# Nanobody replacements at the interface with a SPOR domain-containing protein

The target was a SPOR domain-containing protein from a termite gut metagenome.

Target sequence: MLGTRHTGDEVKILKISGYRVQLYAGNNSREAHNYVTTLASKVKELFPDTEVYTFFTPPRWICQAGDFSTIEEAEAMLHQLKSFLLLKDMFIVKEQINVRL

Starting nanobody (VHH), numbered sequentially along the chain: QVQLVESGGGLVQTGDSLRLSCAASGRISSDYPMGWFRQAPGKERELVAAISYDGSSIYYADFAKGRFTISRDNAKNMLYLRMSSLKPEDTAVYYCAAVSLTIDDGGLELDIYWGQGTQVTVSS

In silico complex, binder last:
């Protein structure tokens, strides 16, 4: 029988294919970087259970919300964001998402 | 420059109805989308219902559909949430929010205004 080591209370993240809501895609500028940072902070204030990601995919600064395993969940988040007229160009994208175990 | 004050919370029994009110002051009127959020003990704040600035578009969370009604009276600067068929799971602090989103050529502005919250407790 192999001995089993437990690292109890450790948070585990699984990366799988899923969906996110893309909130903003700017250009390669300091202004666009500042905008995605500010946007991410405000969305987190409204939706604290939702992870918000900012990253650079040349030539754009990108802001995305959520880690959804189904399109229905992503559509629900999109509807919630649109209820506040947050941004007009939001849409669902396929991404590798983080699932907390 | 915007202040929101909730009222109407309290202790009620399962099956009861309750009406929450949110008085807005300052320069907010019919210009802002508004919503009700709630936060139960040990949980993060979650959206209950949202209403567009003119009342023409309304969102309800799944748990609220068929039981809760959001409305606004822009002449009085009031937002309401009528809650019926209340359950113990509805126990939470309820917050009013107004969201100002401005997108122009120079940038993105986002202001979020929160009320202080009103406690709703639903006993078995």
């Amino acid at each position: 029988m192999l001995g089993t080591r437990h690292t109890g209370d450790e948070v585990k993240i699984l990366k799988i294919s899923g969906y996110r809501v893309q909130l903003y895609a700017g250009n390669n500028s300091r202004e666009a970087h500042n905008y995605v940072t500010t946007l991410a902070s405000k969305v987190k204030e409204l939706f604290p259970d939702t992870e918000v990601y900012t990253f650079f995919t040349p030539p754009r600064w990108i802001c995305q919300a959520g880690d959804f395993s189904t399109i229905e969940e992503a559509e629900a988040m999109l509807h919630q964001l649109k209820s506040f007229l947050l941004l007009k160009d939001m849409f669902i994208v396929k991404e590798q998402i983080n699932v907390r175990l | 420059q915007v202040q929101l004050v909730e009222s109407g919370g309290g202790l009620v029994q399962t099956g009861d109805s309750l009406r929450l009110s949110c008085a807005a002051s300052g320069r907010i009127s019919s210009d802002y989308p508004m919503g009700w959020f709630r936060q139960a003990p040990g949980k993060e704040r979650e959206l209950v219902a949202a209403i567009s600035y003119d009342g023409s578009s309304i969102y309800y969370a799944d748990f609220a559909k068929g039981r809760f009604t959001i409305s606004r009276d822009n002449a009085k600067n009031m937002l309401y949430l009528r809650m019926s068929s209340l359950k113990p799971e509805d126990t939470a602090v309820y917050y009013c929010a107004a969201v100002s989103l401005t997108i122009d050529d120079g940038g993105l502005e986002l202001d979020i205004y929160w009320g202080q919250g009103t406690q709703v407790t639903v006993s078995s």

All structures and binding effects described here were predicted by computation, and none was measured experimentally.

## The CDR3 loop and the surroundings of target F84

Trial 1 combined A50→I in CDR2 with L110→E in CDR3, and the modelled interface deteriorated sharply. In the parent sequence, A50 lay against target F84 and L110 against target K42, but the variant could not be placed reliably on the target. Isoleucine may have crowded the aromatic ring, or glutamate may have removed useful nonpolar contact despite having a charge complementary to lysine. Neither replacement was kept.

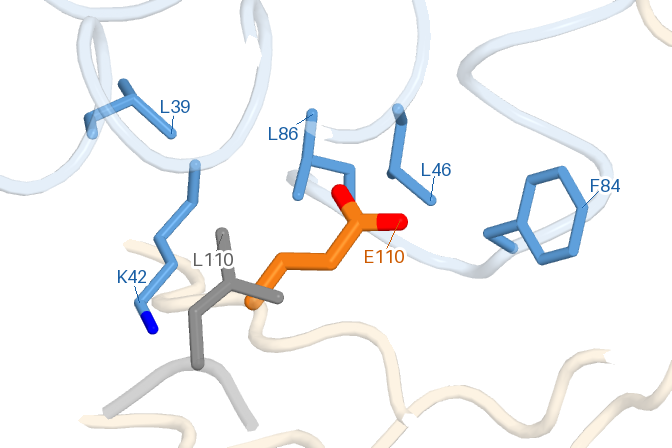
L110→E is laid onto the parent's pose, with the old side chain gray, the new one orange, and target L39, K42, L46, F84 and L86 blue. In every panel, a dashed line is a polar contact in that particular model; the text follows the consensus of the predictions, so the two can differ.

In trial 2, the CDR3 replacements V99→I and G107→M made the modelled interface deteriorate and were dropped. I99 met target L46 and F84 just as valine had, while position 107 exchanged a faint contact with target Y35 for an equally faint one with target N34. These contacts did not explain the decline.

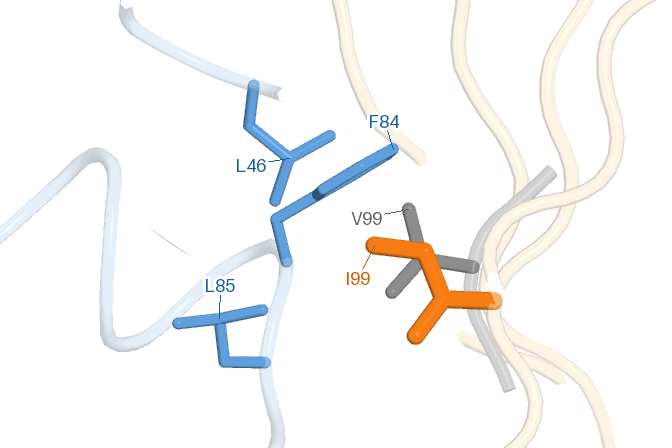
V99→I is shown beside target L46, F84 and L85.

Trial 3 paired I103→Y with L110→E, both in CDR3, and a large deterioration of the modelled interface followed. I103 had only grazed target L87, and L110 had rested against target K42. The variant had no dependable binding pose and was discarded. Glutamate at 110 was the likely suspect because trial 1 shared it, although it was never tested alone.

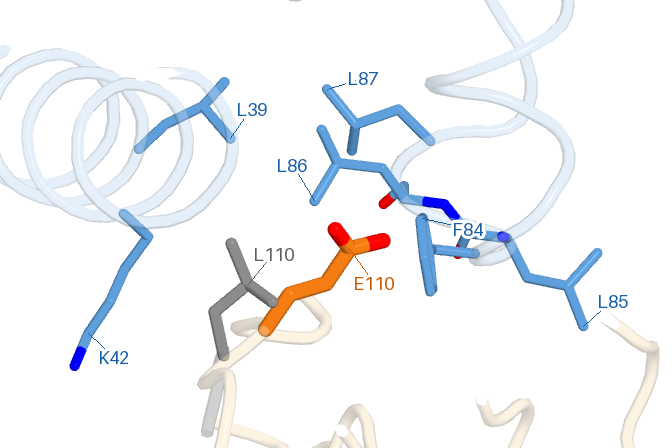
L110→E is laid onto the parent's pose near target L39, K42 and F84 to L87.

With G35→R in CDR1 and G106→S in CDR3, trial 4 saw the modelled interface deteriorate severely. Binder G35 had been just within reach of target F84, whereas G106 had no persistent target contact. No convincing complex was predicted for the variant, possibly because a long, charged arginine could not fit where glycine had sat near the ring. The pair was not retained.

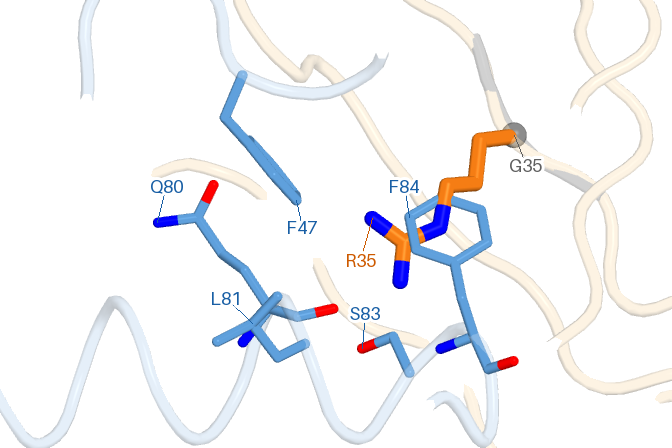
G35→R is superimposed on the parent's pose near target F47, Q80, L81, S83 and F84.

Trial 5 tested G107→K alone and left the modelled interface essentially unchanged. Glycine had brushed target Y35, and lysine found no lasting partner, suggesting that this part of CDR3 lay at the margin of the site. The parent sequence kept its glycine.

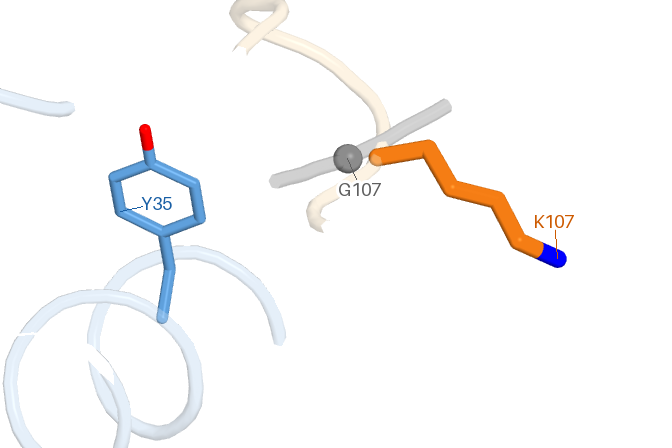
G107→K is shown with target Y35.

G107→V, in trial 6, likewise made no appreciable difference to the modelled interface. Valine did not hold the faint contact with target Y35, although binder L101 gained packing against target L87. Position 107 thus appeared to tolerate either a charged or a branched nonpolar side chain without benefit, and the starting design remained the parent sequence.

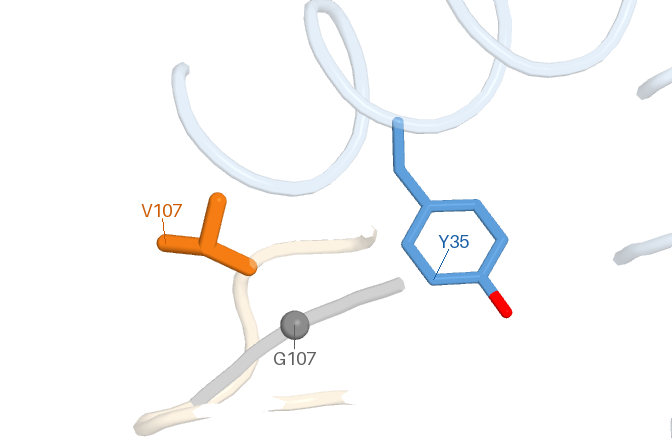
G107→V is shown with target Y35.

## CDR1 and CDR3 along target L39 to L46 and S83 to L87

Trial 7 introduced P33→S in CDR1 and L110→F in CDR3, and the modelled interface improved. S33 preserved the contact that proline had made with target F84 and added a hydrogen bond to the backbone of target S83, which proline has no donor to make. Where L110 had packed only against target K42, F110 also reached target L39, L46 and L85, and its backbone formed a hydrogen bond to K42. Binder L101 gained contact with target L87 as well.

The new hydrogen bonds and the broader cover of the target's leucines were both plausible contributors, but the trial could not separate the replacements. Both entered the parent sequence.

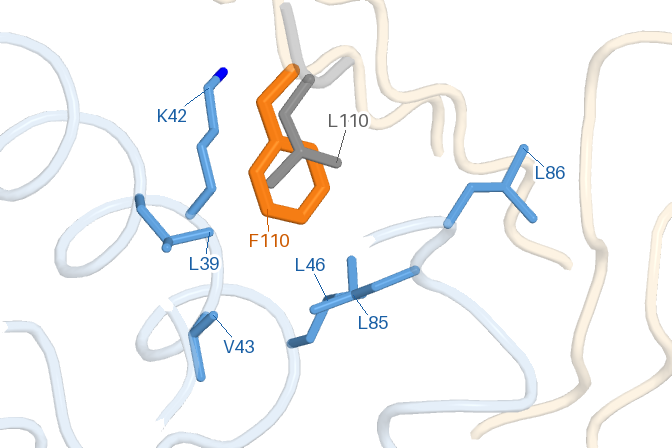
L110→F is shown among target L39, K42, V43, L46, L85 and L86.

The modelled interface held steady in trial 8, which made the single replacement F110→I. Isoleucine retained the backbone hydrogen bond to target K42 and the packing against target K42 and L85, but gave up target L39 and L46. Binder L108 picked up contact with L39, perhaps compensating for the missing ring. F110 stayed in the parent sequence.

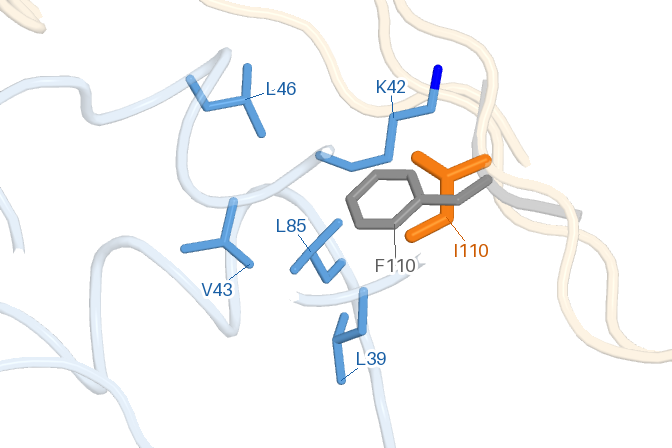
F110→I is shown among target L39, K42, V43, L46 and L85.

In trial 9, S29→D in CDR1 and L101→T in CDR3 together improved the modelled interface, and both were carried forward. Position 29 had no persistent target contact before or after. L101 had packed against target L87, whereas the smaller, more polar threonine only skimmed target residues F84 to L87. Meanwhile, binder L108 gained packing against target L39. A smaller residue at 101 may have let CDR3 settle more favorably, but an indirect effect of the new charge at 29 could not be excluded.

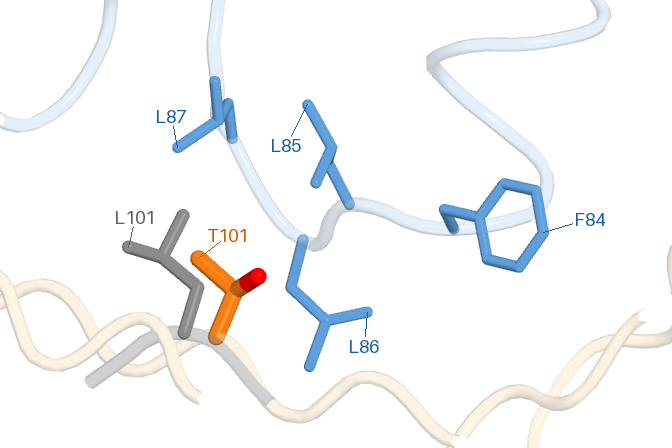
L101→T is shown beside target F84, L85, L86 and L87.

Trial 10 made the replacement S33→F, and the modelled interface deteriorated. Phenylalanine lay against target S83, F84 and L86, but serine's hydrogen bond to the S83 backbone was gone. CDR2 was affected too: binder Y59 gained contact with target S83 but lost its hydrogen bond to target Q80, binder I58 lost its backbone hydrogen bond to target H79, and binder Y53 left target L86. The bulky ring probably displaced its neighbors at a cost that its own packing did not repay, and S33 was retained.

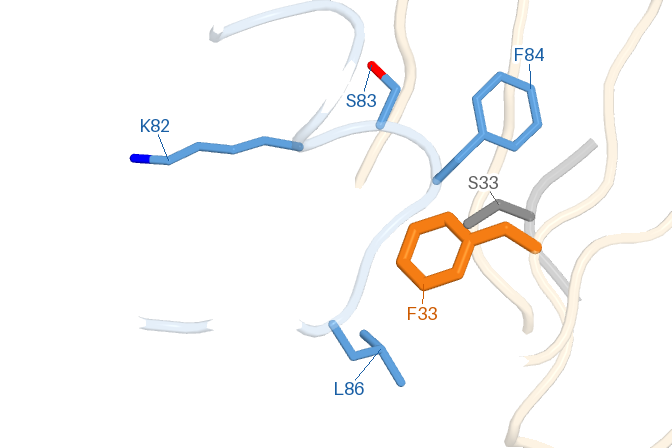
S33→F is shown beside target K82, S83, F84 and L86.

## CDR2 and CDR3 against the target helices

Trial 11 combined Y59→R in CDR2 with L108→I in CDR3, and the modelled interface deteriorated greatly. R59 still rested against target H79 and Q80 but lacked tyrosine's hydrogen bond to Q80. L108 had covered target Y35, T38 and L39, whereas I108 met target Y35 and L87. Binder F110 gained contact with L87, but binder I103 lost it, binder Y53 left target L86, and the backbone hydrogen bond from binder I58 to target H79 disappeared. Both loops seemed to have loosened their hold on the helices, so neither replacement could be singled out, and both were rejected.

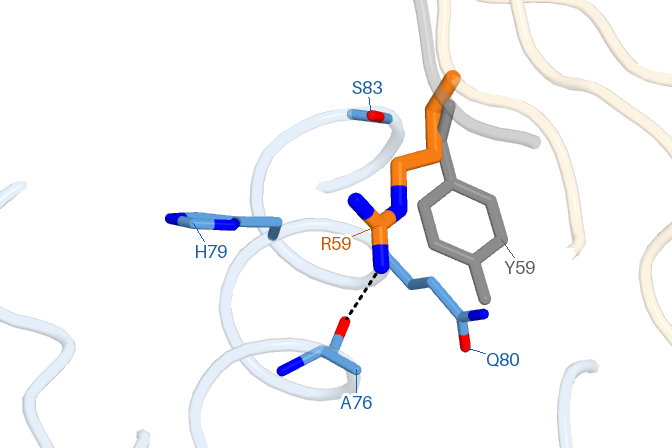
Y59→R is shown beside target A76, H79, Q80 and S83.

I58→W in CDR2 and I112→V in CDR3, tested in trial 12, also brought a steep deterioration of the modelled interface. W58 made only glancing contact with target H79, without the backbone hydrogen bond of I58. V112 kept the same target partners as isoleucine: K42, E45 and L46. Elsewhere, the hydrogen bonds from binder Y59 to target Q80 and from the binder F110 backbone to target K42 were lost, as was the packing of binder L108 against target L39. Such scattered losses suggested a shift in how the nanobody sat. The parent sequence was left as it was.

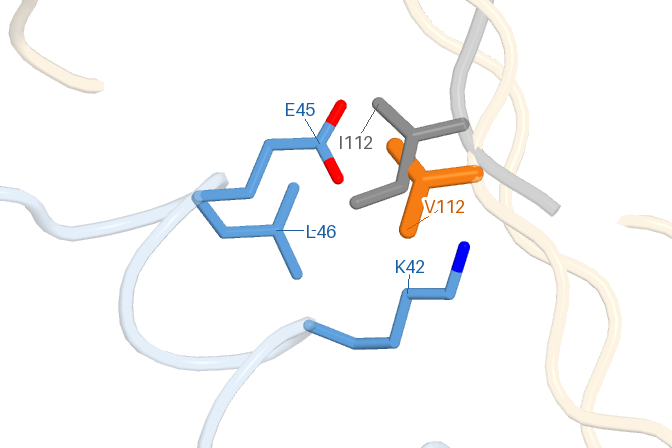
I112→V is shown beside target K42, E45 and L46.

Trial 13 repeated F110→I, now in a parent sequence carrying D29 and T101, and this time the modelled interface improved. As in trial 8, I110 kept the backbone hydrogen bond to target K42 and the packing against target K42 and L85, while relinquishing target L39 and L46. Binder I103 also lost its packing against target L87. The contacts therefore did not account for the gain, though the contrast with trial 8 suggested that the preferred side chain depended on the surrounding sequence. I110 was adopted.

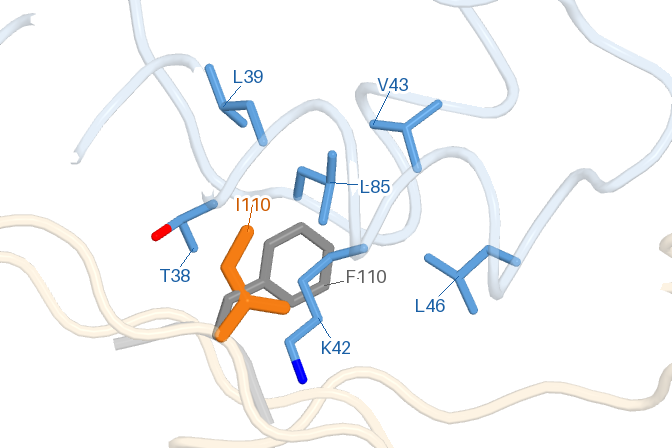
F110→I is shown among target T38, L39, K42, V43, L46 and L85.

With I112→R alone, in trial 14, the modelled interface deteriorated drastically. Isoleucine had sat against target K42, E45 and L46, and the arginine variant could not be positioned with any certainty. Although E45 offered an opposite charge, the site probably needed a compact nonpolar group against L46, and K42 may have repelled the arginine. I112 was kept.

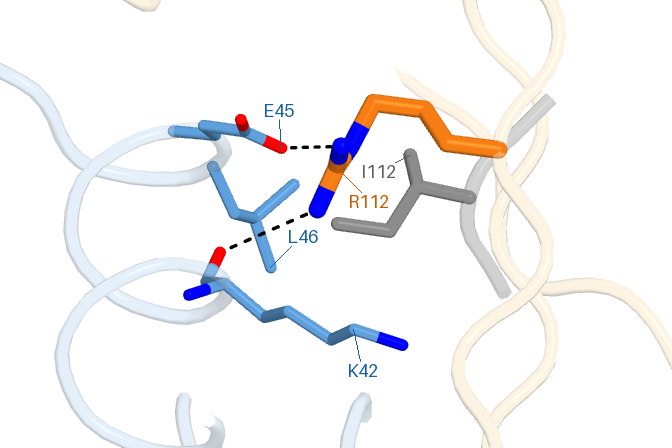
I112→R is shown beside target K42, E45 and L46.

In trial 15, I103→L had no clear effect on the modelled interface and was not adopted. Isoleucine had lightly touched target Y35 and L87, while leucine packed more fully against Y35. Exchanging these similarly sized nonpolar residues apparently just redistributed a peripheral contact.

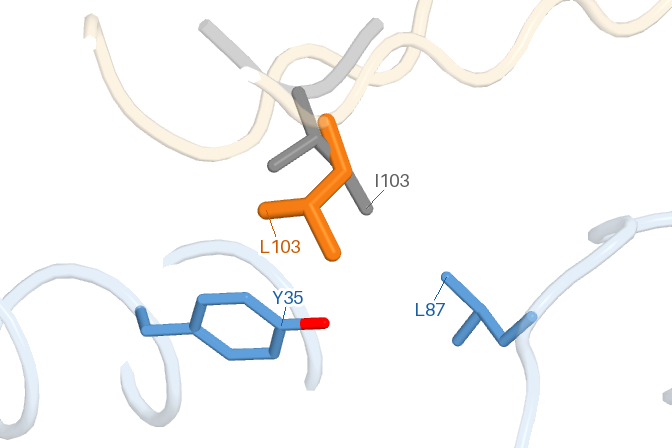
I103→L is shown with target Y35 and L87.

Trial 16 shortened two CDR3 side chains through I103→V and I112→V, and the modelled interface deteriorated. V103 grazed target Y35 and L87 as isoleucine had, but V112 kept only target E45, losing target K42 and L46. This pointed toward position 112, though only tentatively, since valine there was never tested alone and had kept those contacts in trial 12. Both isoleucines remained.

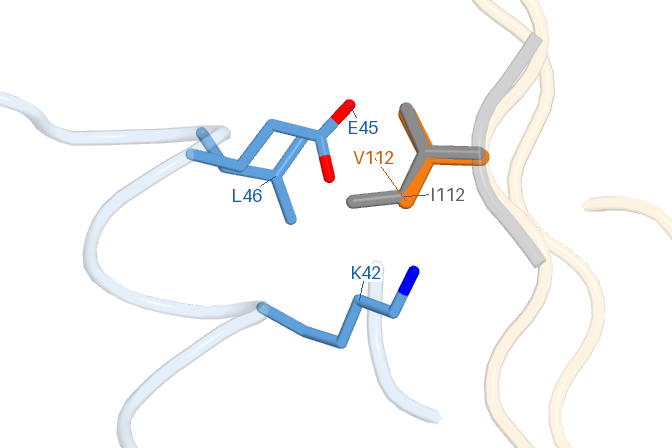
I112→V is shown with target K42, E45 and L46.

A50→S in CDR2, the replacement in trial 17, left the modelled interface about where it was. Serine maintained alanine's contact with target F84 and added a hydrogen bond to target S83, while binder T101 gained one to the backbone of target L85. The cost of taking polar groups out of water may have offset these bonds. The replacement was not carried forward.

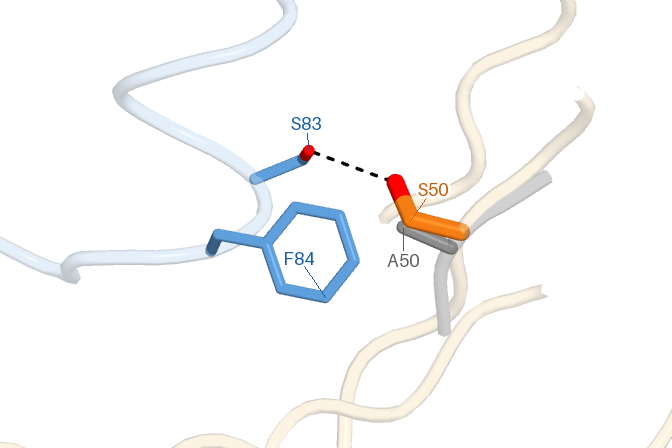
A50→S is shown beside target S83 and F84.

## The interface as a whole

The best design was the one from trial 13, which differed from the start by S29→D, P33→S, L101→T and L110→I. Its modelled interface was greatly improved over the starting one and was predicted with confidence.

Final sequence: QVQLVESGGGLVQTGDSLRLSCAASGRIDSDYSMGWFRQAPGKERELVAAISYDGSSIYYADFAKGRFTISRDNAKNMLYLRMSSLKPEDTAVYYCAAVSTTIDDGGLEIDIYWGQGTQVTVSS

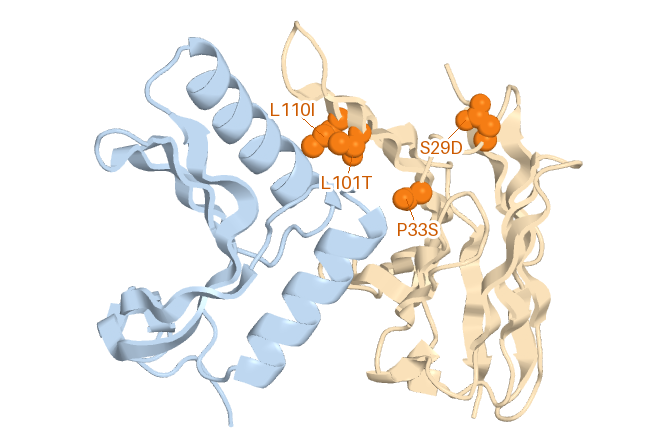
The final complex is shown with the target pale blue, the binder pale orange, and the replaced side chains D29, S33, T101 and I110 as orange spheres.

The predictions favored a largely nonpolar binder surface centered on target L46 and F84. Binder F37 and V99 contacted both, binder S33, L47 and A50 surrounded F84, and binder I112 and W114 covered L46. Framework residues therefore shared the interface with the CDRs, although they were never varied. Hydrogen bonds accompanied this packing, joining binder S33 to the target S83 backbone, binder Y59 to target Q80, the binder I110 backbone to target K42, and binder W114 to target E45.

Along the target helix from Y35 to L46, the predictions favored hydrophobic CDR3 side chains: leucine at 108, isoleucine at 112, and phenylalanine or, in the final context, preferably isoleucine at 110. Near target S83 and F84 they favored small binder residues, with serine at 33 and alanine or serine at 50. Tyrosine at 59 appeared worth preserving, D29 and T101 were supported only as a pair, and single replacements at 103 and 107 made little difference.

The clearest things to avoid were a bulky ring at binder position 33 and arginine at 112. Paired replacements also cast doubt on glutamate at 110, arginine at 35, isoleucine at 50, tryptophan at 58 and valine at 112. Overall, the predictions favored close nonpolar fit that preserved the surrounding hydrogen bonds over added bulk or new charges beside target K42 and E45.